# Side-chain replacements in an antibody against an aspartyl/asparaginyl beta-hydroxylase domain-containing protein

The surface covered by this antibody Fv combined acidic helical stretches, a hydrophobic patch where a helix met strand residues, and a loop with exposed backbone. It belonged to an aspartyl/asparaginyl beta-hydroxylase domain-containing protein from Sphingomonadaceae. None of these antibodies was made or assayed, so all structures and binding outcomes are predictions.

Target sequence: MPPFTAIAEGLDVAPALADLAAHPEYWISPNANALLEIPLLSGDYARELQADLPRLWALVDTALACAARAGDSGTLAYCRVGLIPPGAGIPPHFDGIDGVTVRRYQLALVSDPGVALTVGGETKCPNPGECWQIDVSQMHSVTNGSGADRITLLFDTRVV

Starting antibody: VH: QVQLQQSGPELVKPGASVKISCKASGYSKTSSQTNWVKQRPGQGLEWIGRIKPRKGKTNYSEKFKGKATLTADKSSSTAYMHLSSLTSVDSAVYFCAREAVSIKIFIKTVYWGQGTSVTVSS VL: DILLTQSPAILSVSPGERVSLSCRASQSVGNNVHWYQQRTNGSPRPLIKYYNMLDSGIPSRFSGSGSGTDFTLNINSVESEDIADYFCQQSLKRLWTFGAGTKLELK

Predicted starting complex, target first:
Amino acid sequence: MPPFTAIAEGLDVAPALADLAAHPEYWISPNANALLEIPLLSGDYARELQADLPRLWALVDTALACAARAGDSGTLAYCRVGLIPPGAGIPPHFDGIDGVTVRRYQLALVSDPGVALTVGGETKCPNPGECWQIDVSQMHSVTNGSGADRITLLFDTRVV
Amino acid sequence: QVQLQQSGPELVKPGASVKISCKASGYSKTSSQTNWVKQRPGQGLEWIGRIKPRKGKTNYSEKFKGKATLTADKSSSTAYMHLSSLTSVDSAVYFCAREAVSIKIFIKTVYWGQGTSVTVSS
Amino acid sequence: DILLTQSPAILSVSPGERVSLSCRASQSVGNNVHWYQQRTNGSPRPLIKYYNMLDSGIPSRFSGSGSGTDFTLNINSVESEDIADYFCQQSLKRLWTFGAGTKLELK
């Protein structure tokens, strides 16, 4: 499986960003890392998030439709927004996702020059509005060398 | 810079009510919600509750349910707190606080009003 | 109900000293602890958000550490302008809880 498979580009992310900017109270820091997240699907506040972040959820629906047109027959099984502050990152690691039964996607919301997403030795700085399927069974990492937050919508699909 | 201007000091008798205002200036409407905090003289900070600008949804600390009522006027960027049935334990400074984000930094900062002194004297 | 316990209640220091202020939560709050400075007759001023992130314009002598239930605010070289009350706050489940504060004073 290639490290990156293009799913969409040029998606309009501005409405989703406006929702996130209006609701900074939803960012949580789950553990020892400097990363923040908003769990959209399985968090304590999932129902409230649907009411408060409707344009973010509309973008999720659009991204799922793009994945379906690219051949994904799965349904949404995991969804969150991740935030990596300037100078932070996620060290190299593997995930237990096979890319067939469960597929992982990243949709860039904020991704300024200096962001580096590395998967299987291939590095990209995705533009806002680009959605990629990534092969997380390969070694992957993220660094945010930009002066802005890196904000990414992460979602998985599962074939039942 | 966001600035929050609160209404002036209140001196009232037991059993009265007061309404405190908190007006934002120099701020975009990306400010999501207004929190209210009580501080008695020489004491710590107590969270009263919050009001979200969209649809006026509120959350209250259990201690302040029935005591505080939060409202907002979106057209004037002003939040209000009504305190009812005042007694001496309600004598405190009351702060409003708003969460805001910058252009490229989505992690909030919190802006505080100057405080409103409420004194309940018998 | 999450209780935040700050210690010590009062800390007397000389300028240039390193200080550490403790905040302990009654149950895990992850990294969702924030620190505020409040000078006499002033409003709370944000210092640290999400346990270790300096707020904008805060001097680098301030830092935060910890996780879960135990959090620390550090001032690596106290200046006279740092004389204030310091409060920790948790925001897990979007409810705000404050500690009782630590008063920092000069010897």

H: and L: mark the antibody's heavy and light chains, and unprefixed residues belong to the target. Numbering is sequential along each chain and follows no antibody scheme.

In the starting model, H:F106 and H:I107 of CDR-H3 covered the hydrophobic patch. H:K52 and L:R94 paired with D52 and E48, respectively, while the light chain hydrogen-bonded to the backbone around S29. Each step was built on, and compared with, the best design so far, called the reference.

## Step 1: Q to V at H:33, K to Q at L:93

Replacing Q with V at position H:33 (CDR-H1) and K with Q at L:93 (CDR-L3) gave a far poorer predicted binder. H:Q33 had rested against E25, and L:K93 had lain against Y45, hydrogen-bonding to it through its own backbone.

The variant could not be placed reliably, leaving no new contacts to interpret. Removing a polar group and a positive charge near an acidic surface may have hurt, but neither replacement could be blamed alone. Both were dropped.

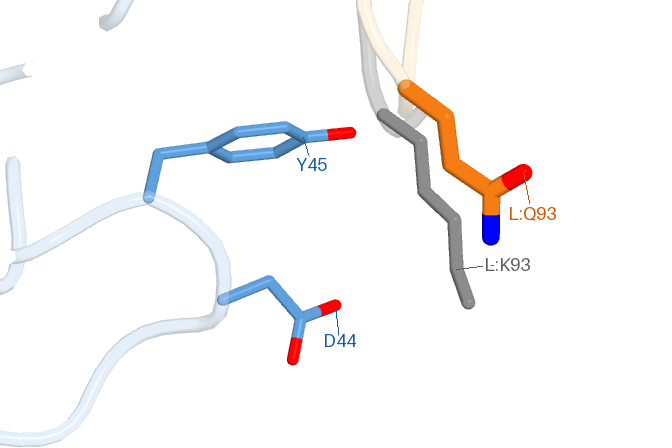
K to Q at L:93, overlaid on the earlier pose near D44 and Y45, with the old side chain gray, the new one orange and target residues blue. In every panel, a dashed line is a polar contact in that particular model; the discussion ignores those that don't recur across predictions.

## Step 2: S to P at H:32, N to G at L:31

With S to P at position H:32 (CDR-H1) and N to G at L:31 (CDR-L1), the design was a better predicted binder. The serine had leaned on P24, whereas proline only grazed A22. Glycine gave up the asparagine's contacts with target N31 and, at S29, kept only the hydrogen bond between backbones.

L:Y51 and the L:G66 backbone engaged target N31 instead. Glycine may have let the loops settle together, or proline may have stiffened CDR-H1. The pair entered the reference.

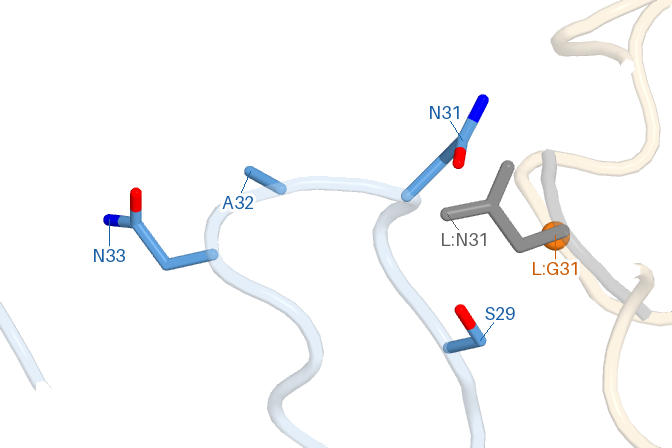
N to G at L:31, with target S29, N31, A32 and N33.

## Step 3: I to V at H:107, Y to W at L:50

A poorer predicted binder came from I to V at position H:107 (CDR-H3) plus Y to W at L:50 (CDR-L2). Isoleucine had reached L36, L83 and P85, but the shorter valine reached only L36. Tryptophan added contact with I28 while losing the tyrosine's hydrogen bond to the W27 backbone.

Nearby, L:M53 left L36. Thinner hydrophobic coverage or the missing hydroxyl could explain the decline, and neither replacement was kept.

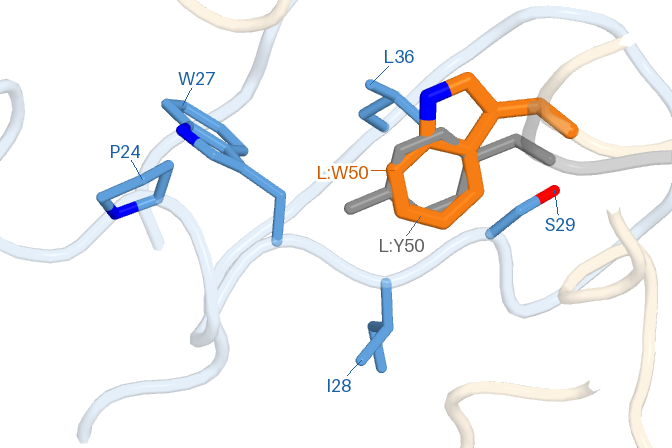
Y to W at L:50, among target P24, W27, I28, S29 and L36.

## Step 4: R to K at H:54, N to D at L:32

Combining R to K at position H:54 (CDR-H2) with N to D at L:32 (CDR-L1) produced a comparable predicted binder. The arginine had merely brushed H23, and lysine found no lasting partner. Aspartate packed less against S29 but retained the I28 contact and the hydrogen bond to the S29 backbone, plausibly because it resembles asparagine in shape. The reference stayed.

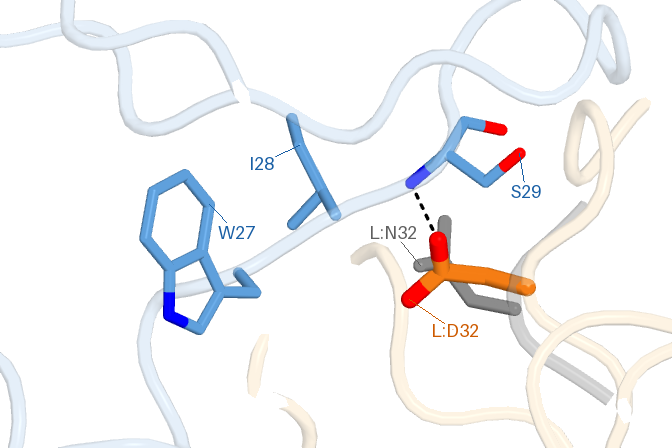
N to D at L:32, beside target W27, I28 and S29.

## Step 5: G to S at L:31, R to N at L:94

G to S at position L:31, together with R to N at L:94 (CDR-L3), made a far poorer predicted binder. In the reference, L:G31 had bonded to the S29 backbone, and L:R94 had lain against Y26 while forming a salt bridge with E48.

No dependable pose emerged, and both were discarded. Serine might have disturbed a backbone geometry suited to glycine, or asparagine might have been too short and polar to cover Y26.

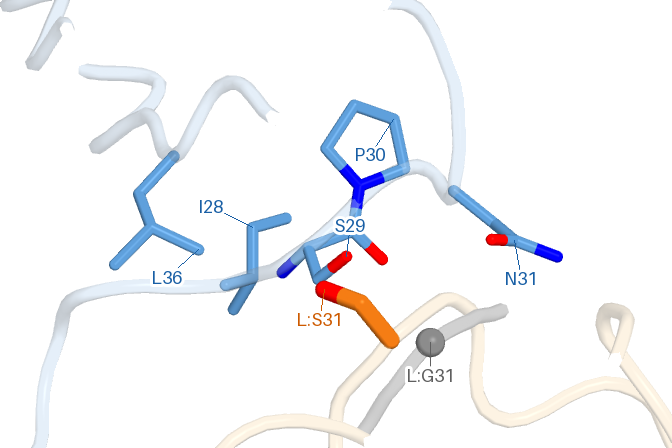
G to S at L:31, overlaid on the earlier pose with target I28, S29, P30, N31 and L36.

## Step 6: K to R at H:52

On its own, K to R at position H:52 (CDR-H2) yielded a far poorer predicted binder. Lysine had bridged the carboxylates of E48 and D52, whereas the arginine variant had no trustworthy placement.

Since the charge was unchanged, the likely problem was shape: a broad, flat guanidinium may not fit where a compact ammonium group did. Lysine was retained.

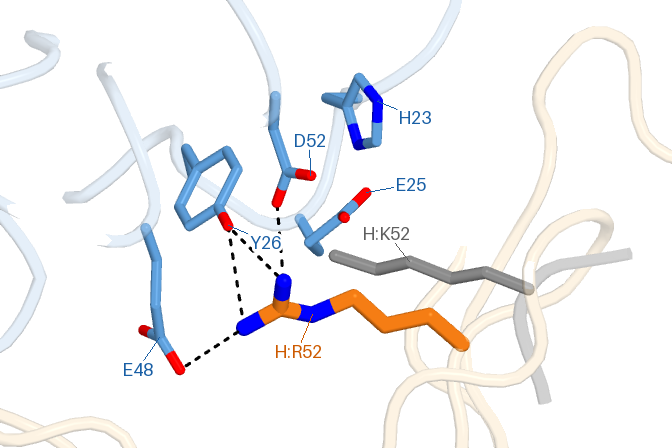
K to R at H:52, with target H23, E25, Y26, E48 and D52.

## Step 7: R to Y at H:54, R to I at L:94

After R to Y at position H:54 and R to I at L:94, the design was about as good a predicted binder as the reference. Tyrosine lost the faint H23 contact and made no stable substitute. Isoleucine gave up the E48 salt bridge but touched E25 and Y45 as well as Y26.

Broader packing may have offset the lost charge, suggesting that this salt bridge was dispensable. Neither replacement was carried forward.

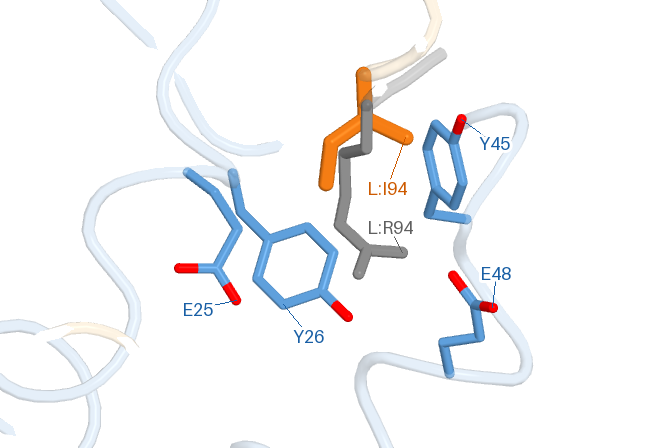
R to I at L:94, facing target E25, Y26, Y45 and E48.

## Step 8: E to P at H:99

The single replacement E to P at position H:99 (CDR-H3) gave a better predicted binder. Glutamate had sat against E25, putting negative charges side by side. Proline removed that pairing and settled against P24.

Further along the loop, H:K104 gained a backbone hydrogen bond with D149 and H:I105 reached P86, although H:K108 left P24. Relief of repulsion probably helped, perhaps along with a better loop shape. This design became the reference.

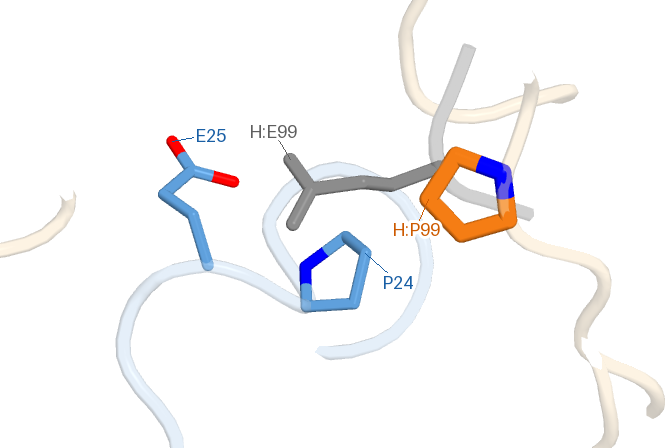
E to P at H:99, next to target P24 and E25.

## Step 9: K to R at L:93

K to R at position L:93 left an essentially equivalent predicted binder. Arginine preserved the salt bridge that lysine made with D44 in this reference but lost the Y45 contacts, while H:Q33 picked up P24. Those Y45 contacts apparently mattered little or were compensated. The reference kept lysine.

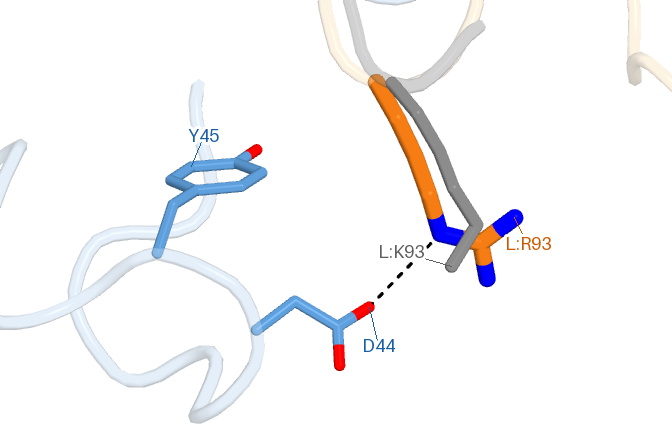
K to R at L:93, with target D44 and Y45.

## Step 10: M to Y at L:53

The design with M to Y at position L:53 (CDR-L2) was a poorer predicted binder. Tyrosine kept the methionine's contact with P85, and also leaned on A34 and hydrogen-bonded to its backbone.

Elsewhere, packing was lost between H:F106 and L17, L:Y50 and I28, and L:K93 and Y45. The rigid ring may have secured its local gains by shifting the rest of the interface. Methionine stayed.

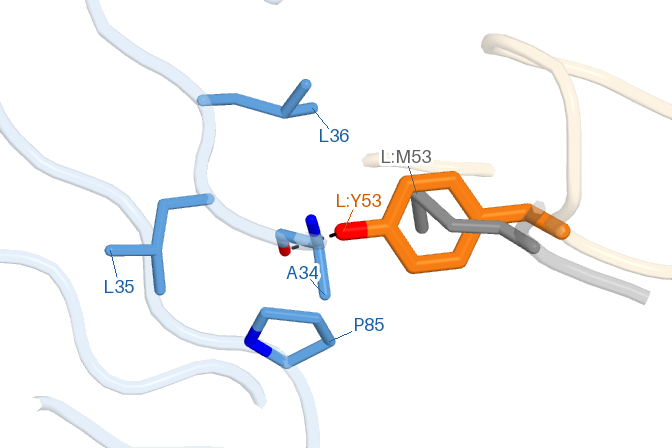
M to Y at L:53, near target A34, L35, L36 and P85.

## Step 11: R to K at L:94

R to K at position L:94 resulted in a predicted binder on a par with the reference. Lysine reproduced the packing against E25, Y26 and Y45 and the E48 salt bridge. This site seemed to accept either long, basic side chain, unlike H:52. Arginine remained in place.

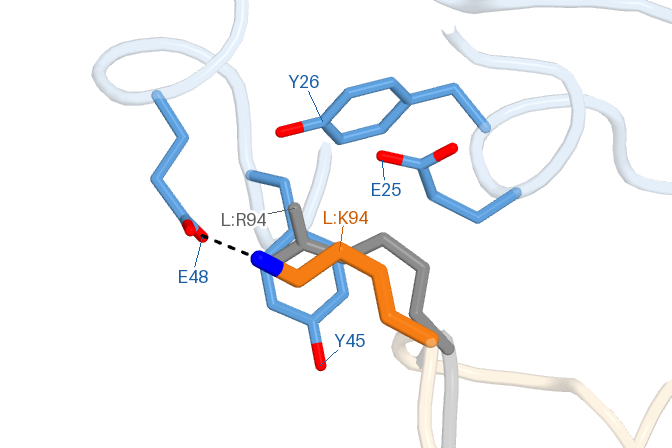
R to K at L:94, with target E25, Y26, Y45 and E48.

## Step 12: V to L at H:101, I to R at H:105

In CDR-H3, V to L at position H:101 and I to R at H:105 together made a poorer predicted binder. Leucine touched A21 as valine had. Arginine maintained the isoleucine's contacts with P86 and A148 and added a salt bridge to D149.

However, H:K104 no longer packed against D112, nor L:M53 against P85, nor L:K93 against Y45. Extra bulk at either position may have cost more than the new charge pair returned. Both were dropped.

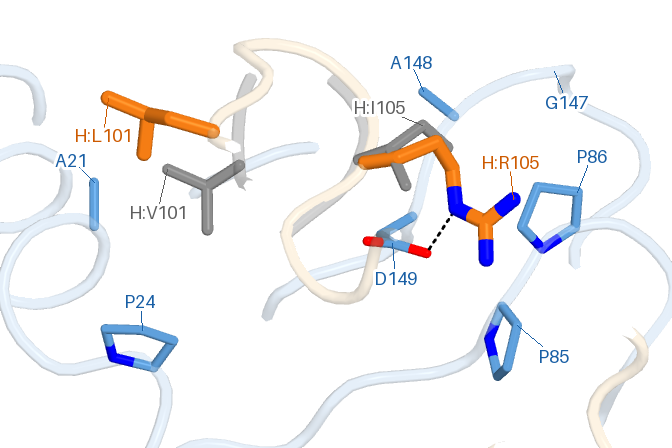
I to R at H:105 and V to L at H:101, with target A21, P24, P86, A148 and D149.

## Step 13: K to R at H:57, Y to A at L:51

Pairing K to R at position H:57 (CDR-H2) with Y to A at L:51 (CDR-L2) produced a better predicted binder. Arginine kept the lysine's salt bridge to D52, while also lying against A51 and hydrogen-bonding to its backbone. The tyrosine had only skimmed S29 and A34. Alanine similarly skimmed A32, but neighboring L:N52 now bonded to the A32 backbone.

Some contacts disappeared, including L:M53 with P85 and L:K93 with Y45. Arginine's reach, the room freed by alanine, or both may have outweighed those losses. Both joined the reference.

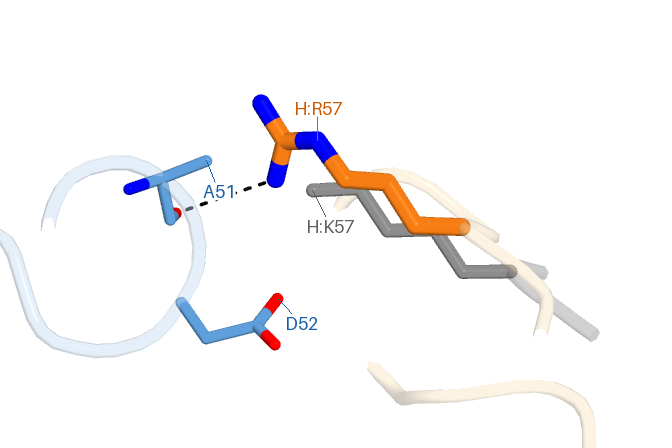
K to R at H:57, beside target A51 and D52.

## Step 14: K to R at L:93

Repeated on this reference, K to R at position L:93 gave a similarly good predicted binder. Neither residue held a persistent target contact here, which probably explained the indifference. Lysine was kept.

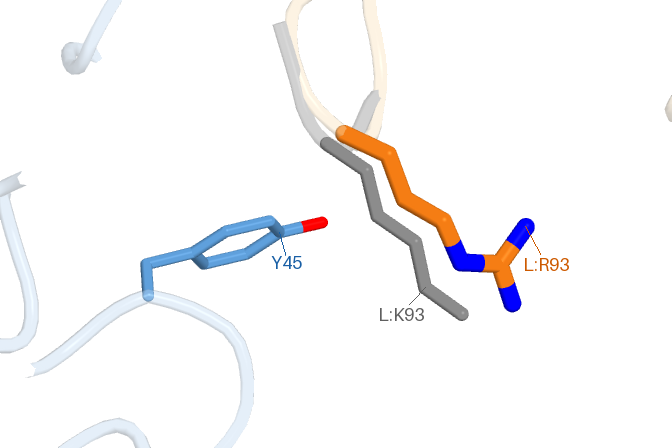
K to R at L:93, shown with target Y45.

## The resulting design and the target's preferences

The design from step 13 was the best overall, a far better predicted binder than the start, with a confidently modelled interface. It carried S to P at H:32, K to R at H:57, E to P at H:99, N to G at L:31 and Y to A at L:51.

Final antibody: VH: QVQLQQSGPELVKPGASVKISCKASGYSKTSPQTNWVKQRPGQGLEWIGRIKPRKGRTNYSEKFKGKATLTADKSSSTAYMHLSSLTSVDSAVYFCARPAVSIKIFIKTVYWGQGTSVTVSS VL: DILLTQSPAILSVSPGERVSLSCRASQSVGGNVHWYQQRTNGSPRPLIKYANMLDSGIPSRFSGSGSGTDFTLNINSVESEDIADYFCQQSLKRLWTFGAGTKLELK

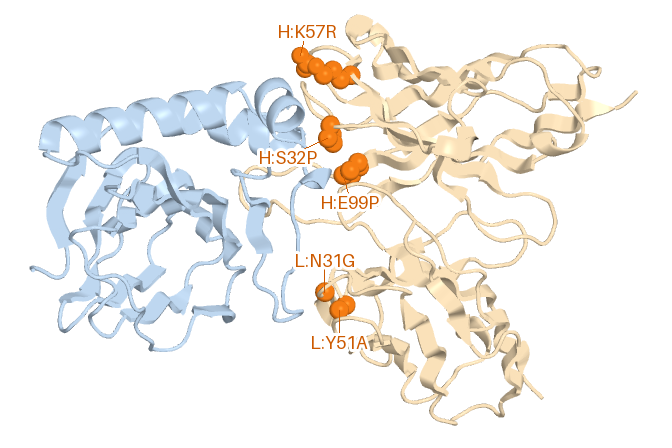
The whole final complex, with the target pale blue, the antibody pale orange and side chains that differ from the start as orange spheres.

On the acidic helices, the predictions favored lysine specifically at H:52, between E48 and D52, and proline over glutamate at H:99, beside P24 and E25. Single replacements supported both preferences. Arginine at H:57 and proline at H:32 were favored only within pairs.

The hydrophobic surface was covered by H:I105, H:F106 and H:I107, with H:K104 pairing with D112 alongside. The target's exposed loop backbone took hydrogen bonds from L:G31, L:N32, L:Y50 and L:N52, and the favored pairs put small residues at L:31 and L:51. L:94 seemed to need enough hydrocarbon to cover Y26, as arginine, lysine and isoleucine all did. H:54 tolerated lysine and tyrosine, and L:93 tolerated arginine.

The predictions argued against an acid facing E25, arginine at H:52 and tyrosine at L:53. Paired replacements also cast suspicion on valine at H:33 or H:107, extra bulk at H:101 or H:105, serine at L:31, tryptophan at L:50, glutamine at L:93 and asparagine at L:94. Overall, they favored complementary charge and side chains that fit the existing interface over bulkier ones whose local gains came with looser packing elsewhere.